Researcher: The binder covers a strand surface of the endoribonuclease YbeY from Cellvibrionales, along with a neighbouring loop and the edge of a helix.

The target is: MKVPERNKTFNLSMDLQCADPNSYIPNKKMMERWVKVTIETQDLEQSELELVLRIVDELEGAELNNKYRGKTKATNVLSFPFSAVTPEPLPILGDIIVCAPIIEREASAENKNLEAHWAHMVIHGVLHLLGYDHNTSAEAFAMERLEAFILNKLNYPAPY

The starting minibinder is: GLKIEDFKDDEDYIKYSVKEFEIHPFMSFKSKARQLKGLKPALPPEAFEKLLKKLFDAGLIDEIFDKNGNLKYTDEEIKEIDDAAIAQ

This is the structural model for those sequences.
């Protein structure tokens, strides 16, 4: 588990794009707190960071998962880290796409609190933007421990 | 990491840059403008113009941007446009 070196203040600019009119969606302030706490676990130098959080229905989710991953079905979270080669560094983390109907279905099927499952999925997406992955057992263990740590700081139960 | 100079030529960078815009279709107008502002002095004028044309033709930037890659409107004007569209 990575221990934060110190509290760092920064300005978060989260562009929340709500494209699912029918599902439960947490309020923006709540989601900004989840994102900010996640970023604060990292030793980043920027004083300003921005990202897009887009919430989609299952149709758009499937279209995006097909276009960018070649899959036939929607998934719960898609992350697009911003890694473009630019003349100067930009304070852009990237995009997180969350499929609200899938999150709701998963929470129901696994008997999880819906808000807690939302928090876990948003945190998971932000960690991917920050360069975490789970391609190996060691990577998965490190990422899952950090997710549980962040959820605990937010007073949510561990998801595992 | 990679720098613009590490690309084989301007055409290679232009293809790369268009692809990067394609995988971030939800990026805000302000963030797109910030990228283009940095790219303009970093590329030969002809290469930058070609990049802009490709982005425009692909629908990755639109009429809210001028021919130099800058937003034509202020932040307040963009907010008014968005608010008017919502209110219909």
């Amino acid at each position: 588990m990575k221990v934060p070196e110190r509290n760092k203040t920064f300005n978060l600019s989260m562009d929340l794009q709500c494209a699912d009119p029918n599902s439960y969606i947490p309020n923006k302030k709540m989601m900004e707190r989840w994102v900010k706490v996640t970023i604060e676990t990292q030793d980043l130098e920027q004083s300003e960071l921005e990202l897009v959080l887009r919430i989609v229905d299952e149709l758009e989710g499937a279209e995006l998962n097909n276009k960018y991953r070649g899959k036939t079905k929607a998934t719960n979270v898609l992350s697009f880290p911003f890694s473009a080669v630019t003349p100067e560094p930009l304070p852009i983390l990237g995009d997180i796409i969350v499929c609200a109907p899938i999150i709701e279905r998963e929470a129901s099927a696994e008997n999880k609190n819906l808000e807690a499952h939302w928090a876990h999925m948003v945190i998971h997406g932000v960690l991917h933007l920050l360069g975490y992955d789970h391609n190996t057992s060691a990577e998965a263990f490190a990422m899952e421990r950090l997710e549980a740590f962040i959820l605990n700081k937010l007073n949510y139960p561990a998801p595992y | 990491g990679l720098k613009i100079e590490d690309f084989k030529d301007d055409e290679d960078y232009i293809k790369y840059s268009v692809k990067e815009f394609e995988i971030h279709p939800f990026m805000s107008f302000k963030s797109k403008a910030r990228q283009l502002k940095g790219l303009k002095p970093a590329l030969p004028p002809e290469a930058f113009e070609k990049l802009l044309k490709k982005l425009f033709d692909a629908g990755l930037i639109d009429e809210i941007f001028d021919k130099n890659g800058n937003l034509k409107y202020t932040d307040e004007e963009i907010k008014e446009i968005d608010d008017a569209a919502i209110a219909q």

How do they meet?

Modeller: Binder helices 1 and 2 and nearby loops lie against the target's largely hydrophobic stretch from Phe80 to Ile92, while binder Phe26 reaches target Arg54, Leu64 and Ile97. All structures and outcomes here are computed predictions, not measurements of binding.

Researcher: Each trial changes the binder, starting from the best design so far, and is compared with it. What does L39P do? Leu39 in helix 2 rests on target Pro87.

Modeller: It ranks far lower, and no reliable binding arrangement emerges. Proline lacks a backbone NH and probably disrupts the helix.

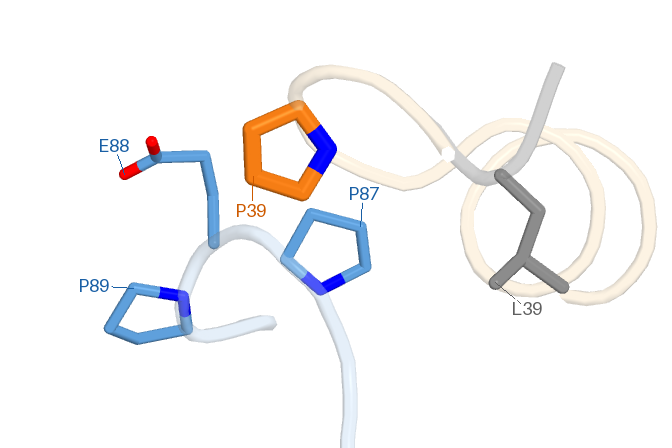
L39P overlaid on the earlier pose near target Pro87, Glu88 and Pro89, with the old side chain gray, the new orange and target residues blue. Dashes in these pictures mark polar contacts in a single prediction; some don't hold up in repeat predictions, and the text doesn't count them.

Researcher: And I64A, at a loop residue with no lasting target contact?

Modeller: That ranks higher and is kept. Ala64 makes no lasting contact either. Binder Ile4 gains target Val85 while other contacts disappear, which leaves the improvement unexplained.

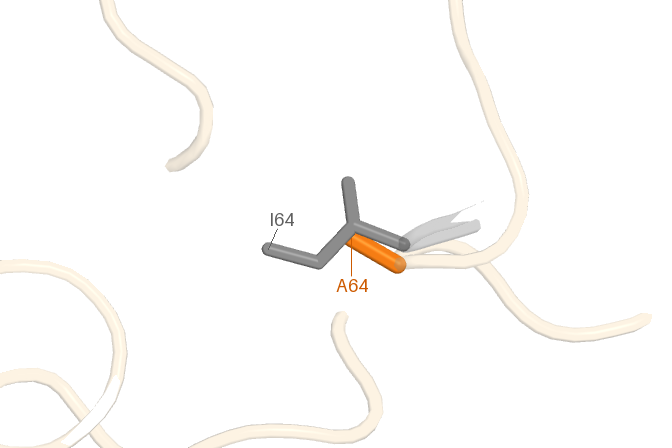
I64A, with no target residue near enough to show.

Researcher: What about I4H with F7Y? Ile4 lies against target Val85, Thr86 and Pro87, and Phe7 against Val85.

Modeller: The pair ranks far lower. His4 only grazes Val85, Tyr7 stays against it, and binder Tyr16 loses its backbone hydrogen bonds to the target loop. Added polarity may suit this hydrophobic patch poorly.

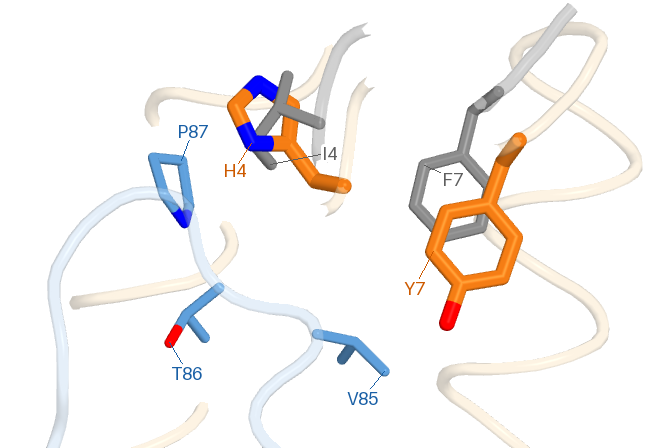
I4H and F7Y beside target Val85, Thr86 and Pro87.

Researcher: Suppose I4H comes with G38H instead? Gly38 in helix 2 just brushes target Thr86, Pro87 and Leu90.

Modeller: The rank hardly moves, so neither is kept. His4 makes little contact, but His38 meets Thr86, Glu88 and Leu90 and hydrogen-bonds to the Glu88 backbone. Either that offsets a loss at position 4, or F7Y is the costlier change in the previous pair.

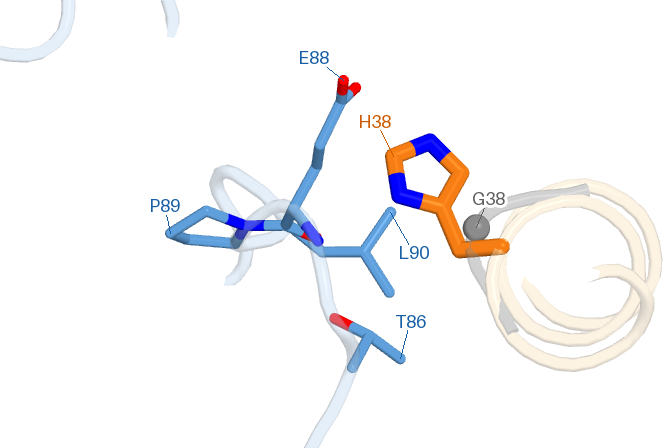
G38H beside target Thr86, Glu88, Pro89 and Leu90.

Researcher: How do E20L and H24E fare? Glu20 touches target Ala84, while His24 sits against Phe80 and Phe82 and hydrogen-bonds to Asp95.

Modeller: They rank far lower, with no dependable pose. Glutamate would remove a ring from between the phenylalanines and bring negative charge near Asp95. That is a plausible cause, though E20L may contribute.

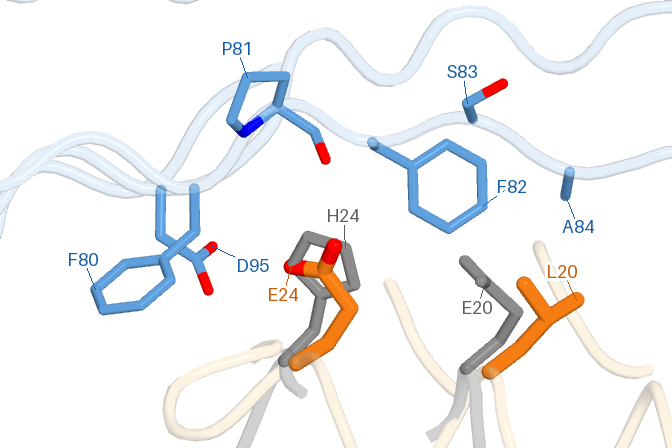
H24E and E20L near target Phe80 to Ala84 and Asp95.

Researcher: And Y13F with Y16L? Both tyrosines hydrogen-bond to the target's Val85 backbone. Tyr16 also bonds to the Ser83 backbone and leans on Ala84 and Val85.

Modeller: This variant falls far lower and has no convincing placement. Both hydroxyls are gone, as is one ring, so the loop probably loses its anchoring. The two effects cannot be separated.

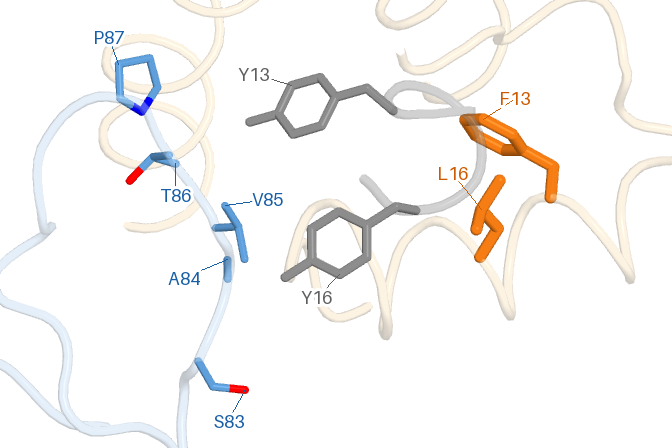
Y16L and Y13F overlaid on the earlier pose beside target Ser83 to Pro87.

Researcher: What happens with M27Q? This loop methionine lightly touches target Val52, Phe82, Ile92 and Asp95.

Modeller: The design ranks higher, and Gln27 stays. It still only skims Val52, Phe82 and Ile92, but binder Glu20 gains a hydrogen bond to the target's Ser83 backbone and Tyr13 settles against Val85. The benefit may be indirect.

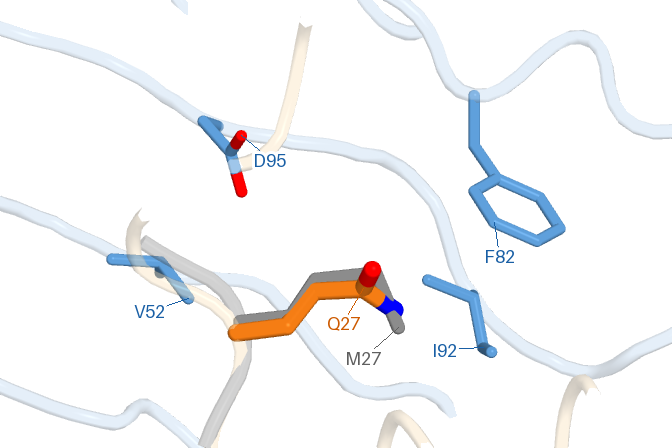
M27Q among target Val52, Phe82, Ile92 and Asp95.

Researcher: Consider F29N with G38A. Phe29 has no stable target contact, and Gly38 only brushes the target loop.

Modeller: The rank is essentially unchanged, and both are set aside. Asn29 makes no stable contact, while Ala38 nestles against target Thr86 and Leu90. Extra contact evidently need not improve a design.

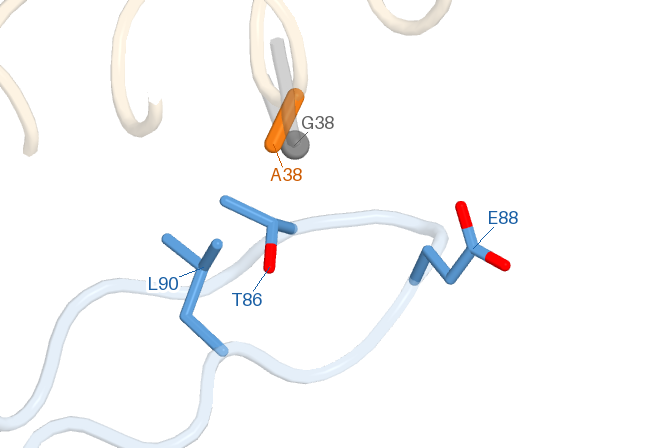
G38A beside target Thr86, Glu88 and Leu90.

Researcher: What of I78L, in helix 4, where Ile78 does not engage the target?

Modeller: It ranks about level and is not kept. Leu78 is similarly hydrophobic and equally uninvolved.

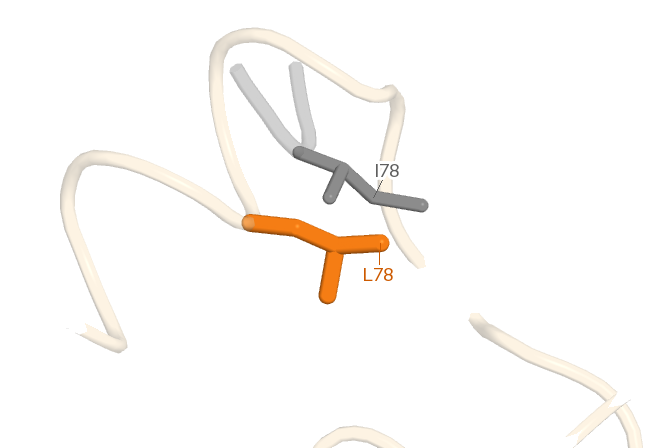
I78L, with no target residue in drawing range.

Researcher: And Q35L? Gln35 in helix 2 lies against target Phe82 and Leu90.

Modeller: That ranks far lower. Leu35 keeps Leu90 but loses Phe82, and binder Glu20 lets go of target Ser83. Despite the hydrophobic neighbours, glutamine's longer, unbranched shape may fit better.

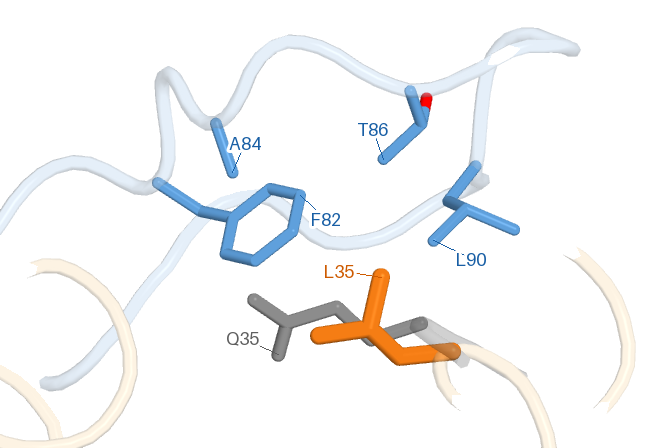
Q35L near target Phe82, Ala84, Thr86 and Leu90.

Researcher: What if Q35L is paired with A84E? The binder's Ala84, in helix 4, has no regular target contact.

Modeller: The result again ranks far lower. Leu35 now holds target Phe82 but loses Leu90, and Glu84 finds no partner. A poor leucine fit is again the likely cause.

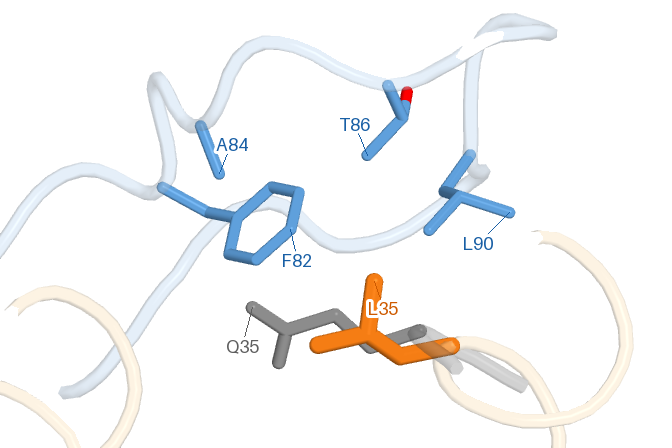
Q35L from the paired variant, near target Phe82, Ala84, Thr86 and Leu90.

Researcher: Then A84E alone, at that same noncontacting position?

Modeller: Its rank is about the same, so alanine remains. Glu84 still has no target partner, which points to Q35L as the source of the pair's drop.

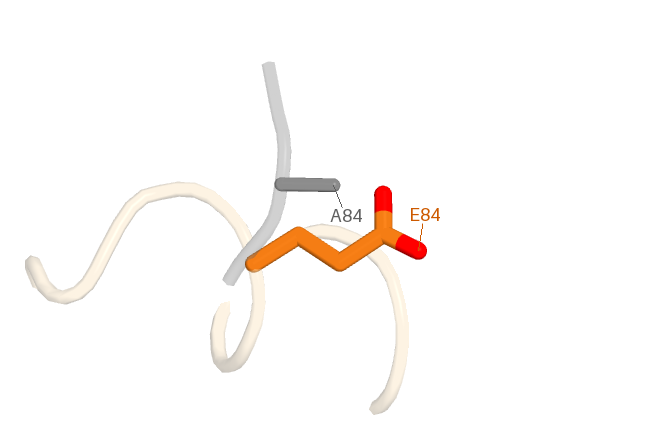
Binder A84E, with no target residue close enough to draw.

Researcher: How about P25K with G38A? Pro25, in a loop, grazes target Tyr68, and Gly38 grazes Thr86, Pro87 and Leu90.

Modeller: Together they rank higher and become the best design so far. Ala38 rests on Thr86 and Leu90, binder Ile23 gains target Phe80, and Gln35 gains Ile92. Lys25 sits near target Lys67, so charge attraction there is no explanation. Replacing proline might relax the loop, but neither change appears alone, and G38A with F29N brings no gain.

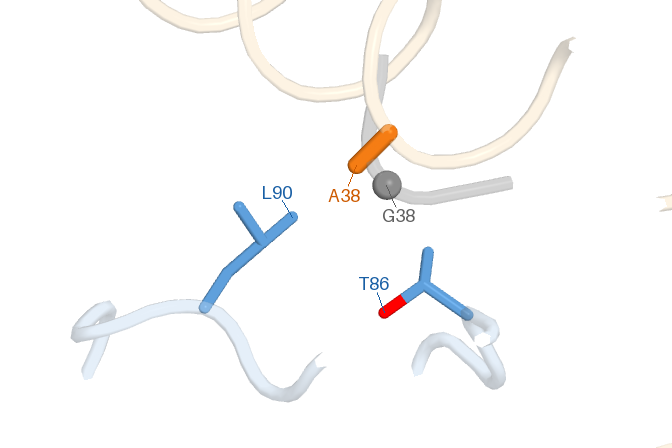
G38A beside target Thr86 and Leu90.

Researcher: On that background, what do Q35L and K40M do? Gln35 now touches target Phe82, Leu90 and Ile92, while Lys40 in helix 2 has no persistent contact.

Modeller: They rank lower. Leu35 retains Phe82 and Leu90 but misses Ile92, and Met40 stays out of the interface. Leucine may lack the reach.

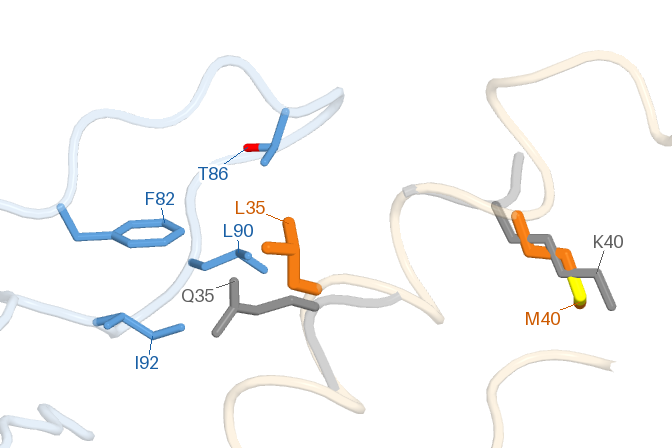
Q35L and K40M, with target Phe82, Thr86, Leu90 and Ile92.

Researcher: And Q35L by itself, replacing the glutamine that spans those residues?

Modeller: It too ranks lower, so K40M is not needed for a drop. Leu35 trades target Ile92 for Thr86, and binder Tyr16 and Glu20 lose their bonds to the Ser83 backbone. Every Leu35 variant loses one of glutamine's partners, consistent with a shape mismatch.

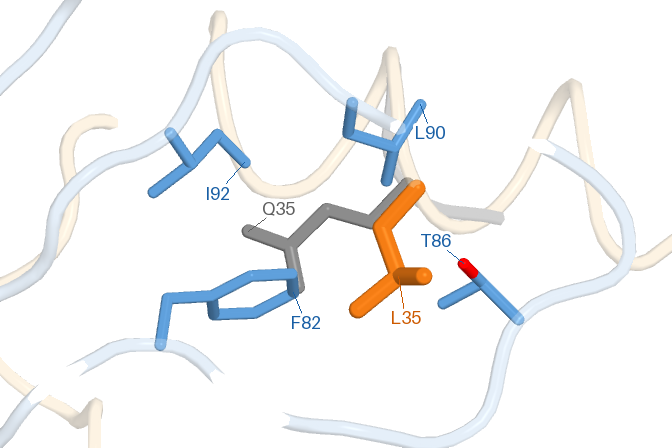
Q35L alone among target Phe82, Thr86, Leu90 and Ile92.

Researcher: What does E80K do? Binder Glu80 in helix 4 has no sustained target contact.

Modeller: The rank holds steady, and the change is not adopted. Binder Gln27 gains a hydrogen bond to target Asp95, but Lys80 stays clear of the interface, probably why reversing its charge matters little.

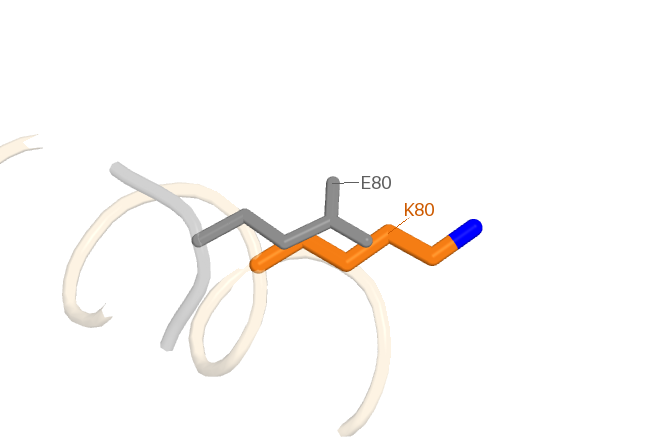
E80K, with no target residue near enough to appear.

Researcher: Which design is best overall?

Modeller: The one carrying I64A, M27Q, P25K and G38A. It ranks far higher than the start, with a confidently predicted interface.

Its sequence is: GLKIEDFKDDEDYIKYSVKEFEIHKFQSFKSKARQLKALKPALPPEAFEKLLKKLFDAGLIDEAFDKNGNLKYTDEEIKEIDDAAIAQ

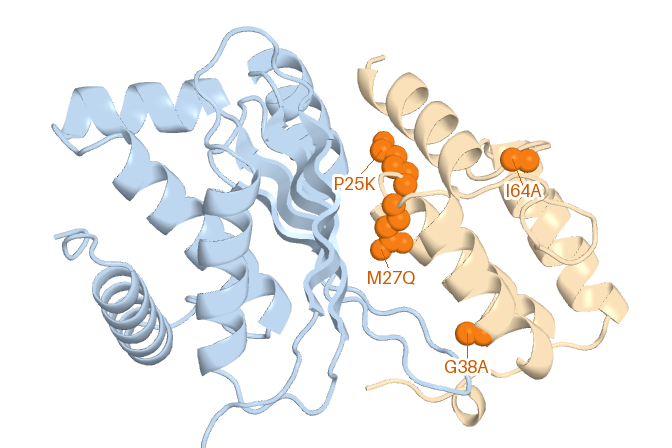
The final complex, with the target pale blue, the binder pale orange and side chains changed from the start as orange spheres.

Researcher: So what does this target want from a binder?

Modeller: The predictions favor hydrophobic cover for the target loop, combined with hydrogen bonds to its backbone. Binder Ile4 and Phe7 cover Pro87 and Val85, while Tyr13, Tyr16 and Glu20 bond along Ser83 to Val85. His24 supplies a polar ring for target Phe80, Phe82 and Asp95, though evidence for all these positions comes from paired changes. Phe26 offers aromatic packing to target Arg54, Leu64 and Ile97, but is never varied.

Glutamine is favored over methionine at binder position 27, and over leucine at 35, where it spans target Phe82, Leu90 and Ile92. Alanine fits at 38, and the helix 4 changes matter little. The predictions argue against proline at 39, leucine at 35, removing both tyrosine hydroxyls, making positions 4 and 7 more polar together, and combining Leu20 with an acidic residue at 24.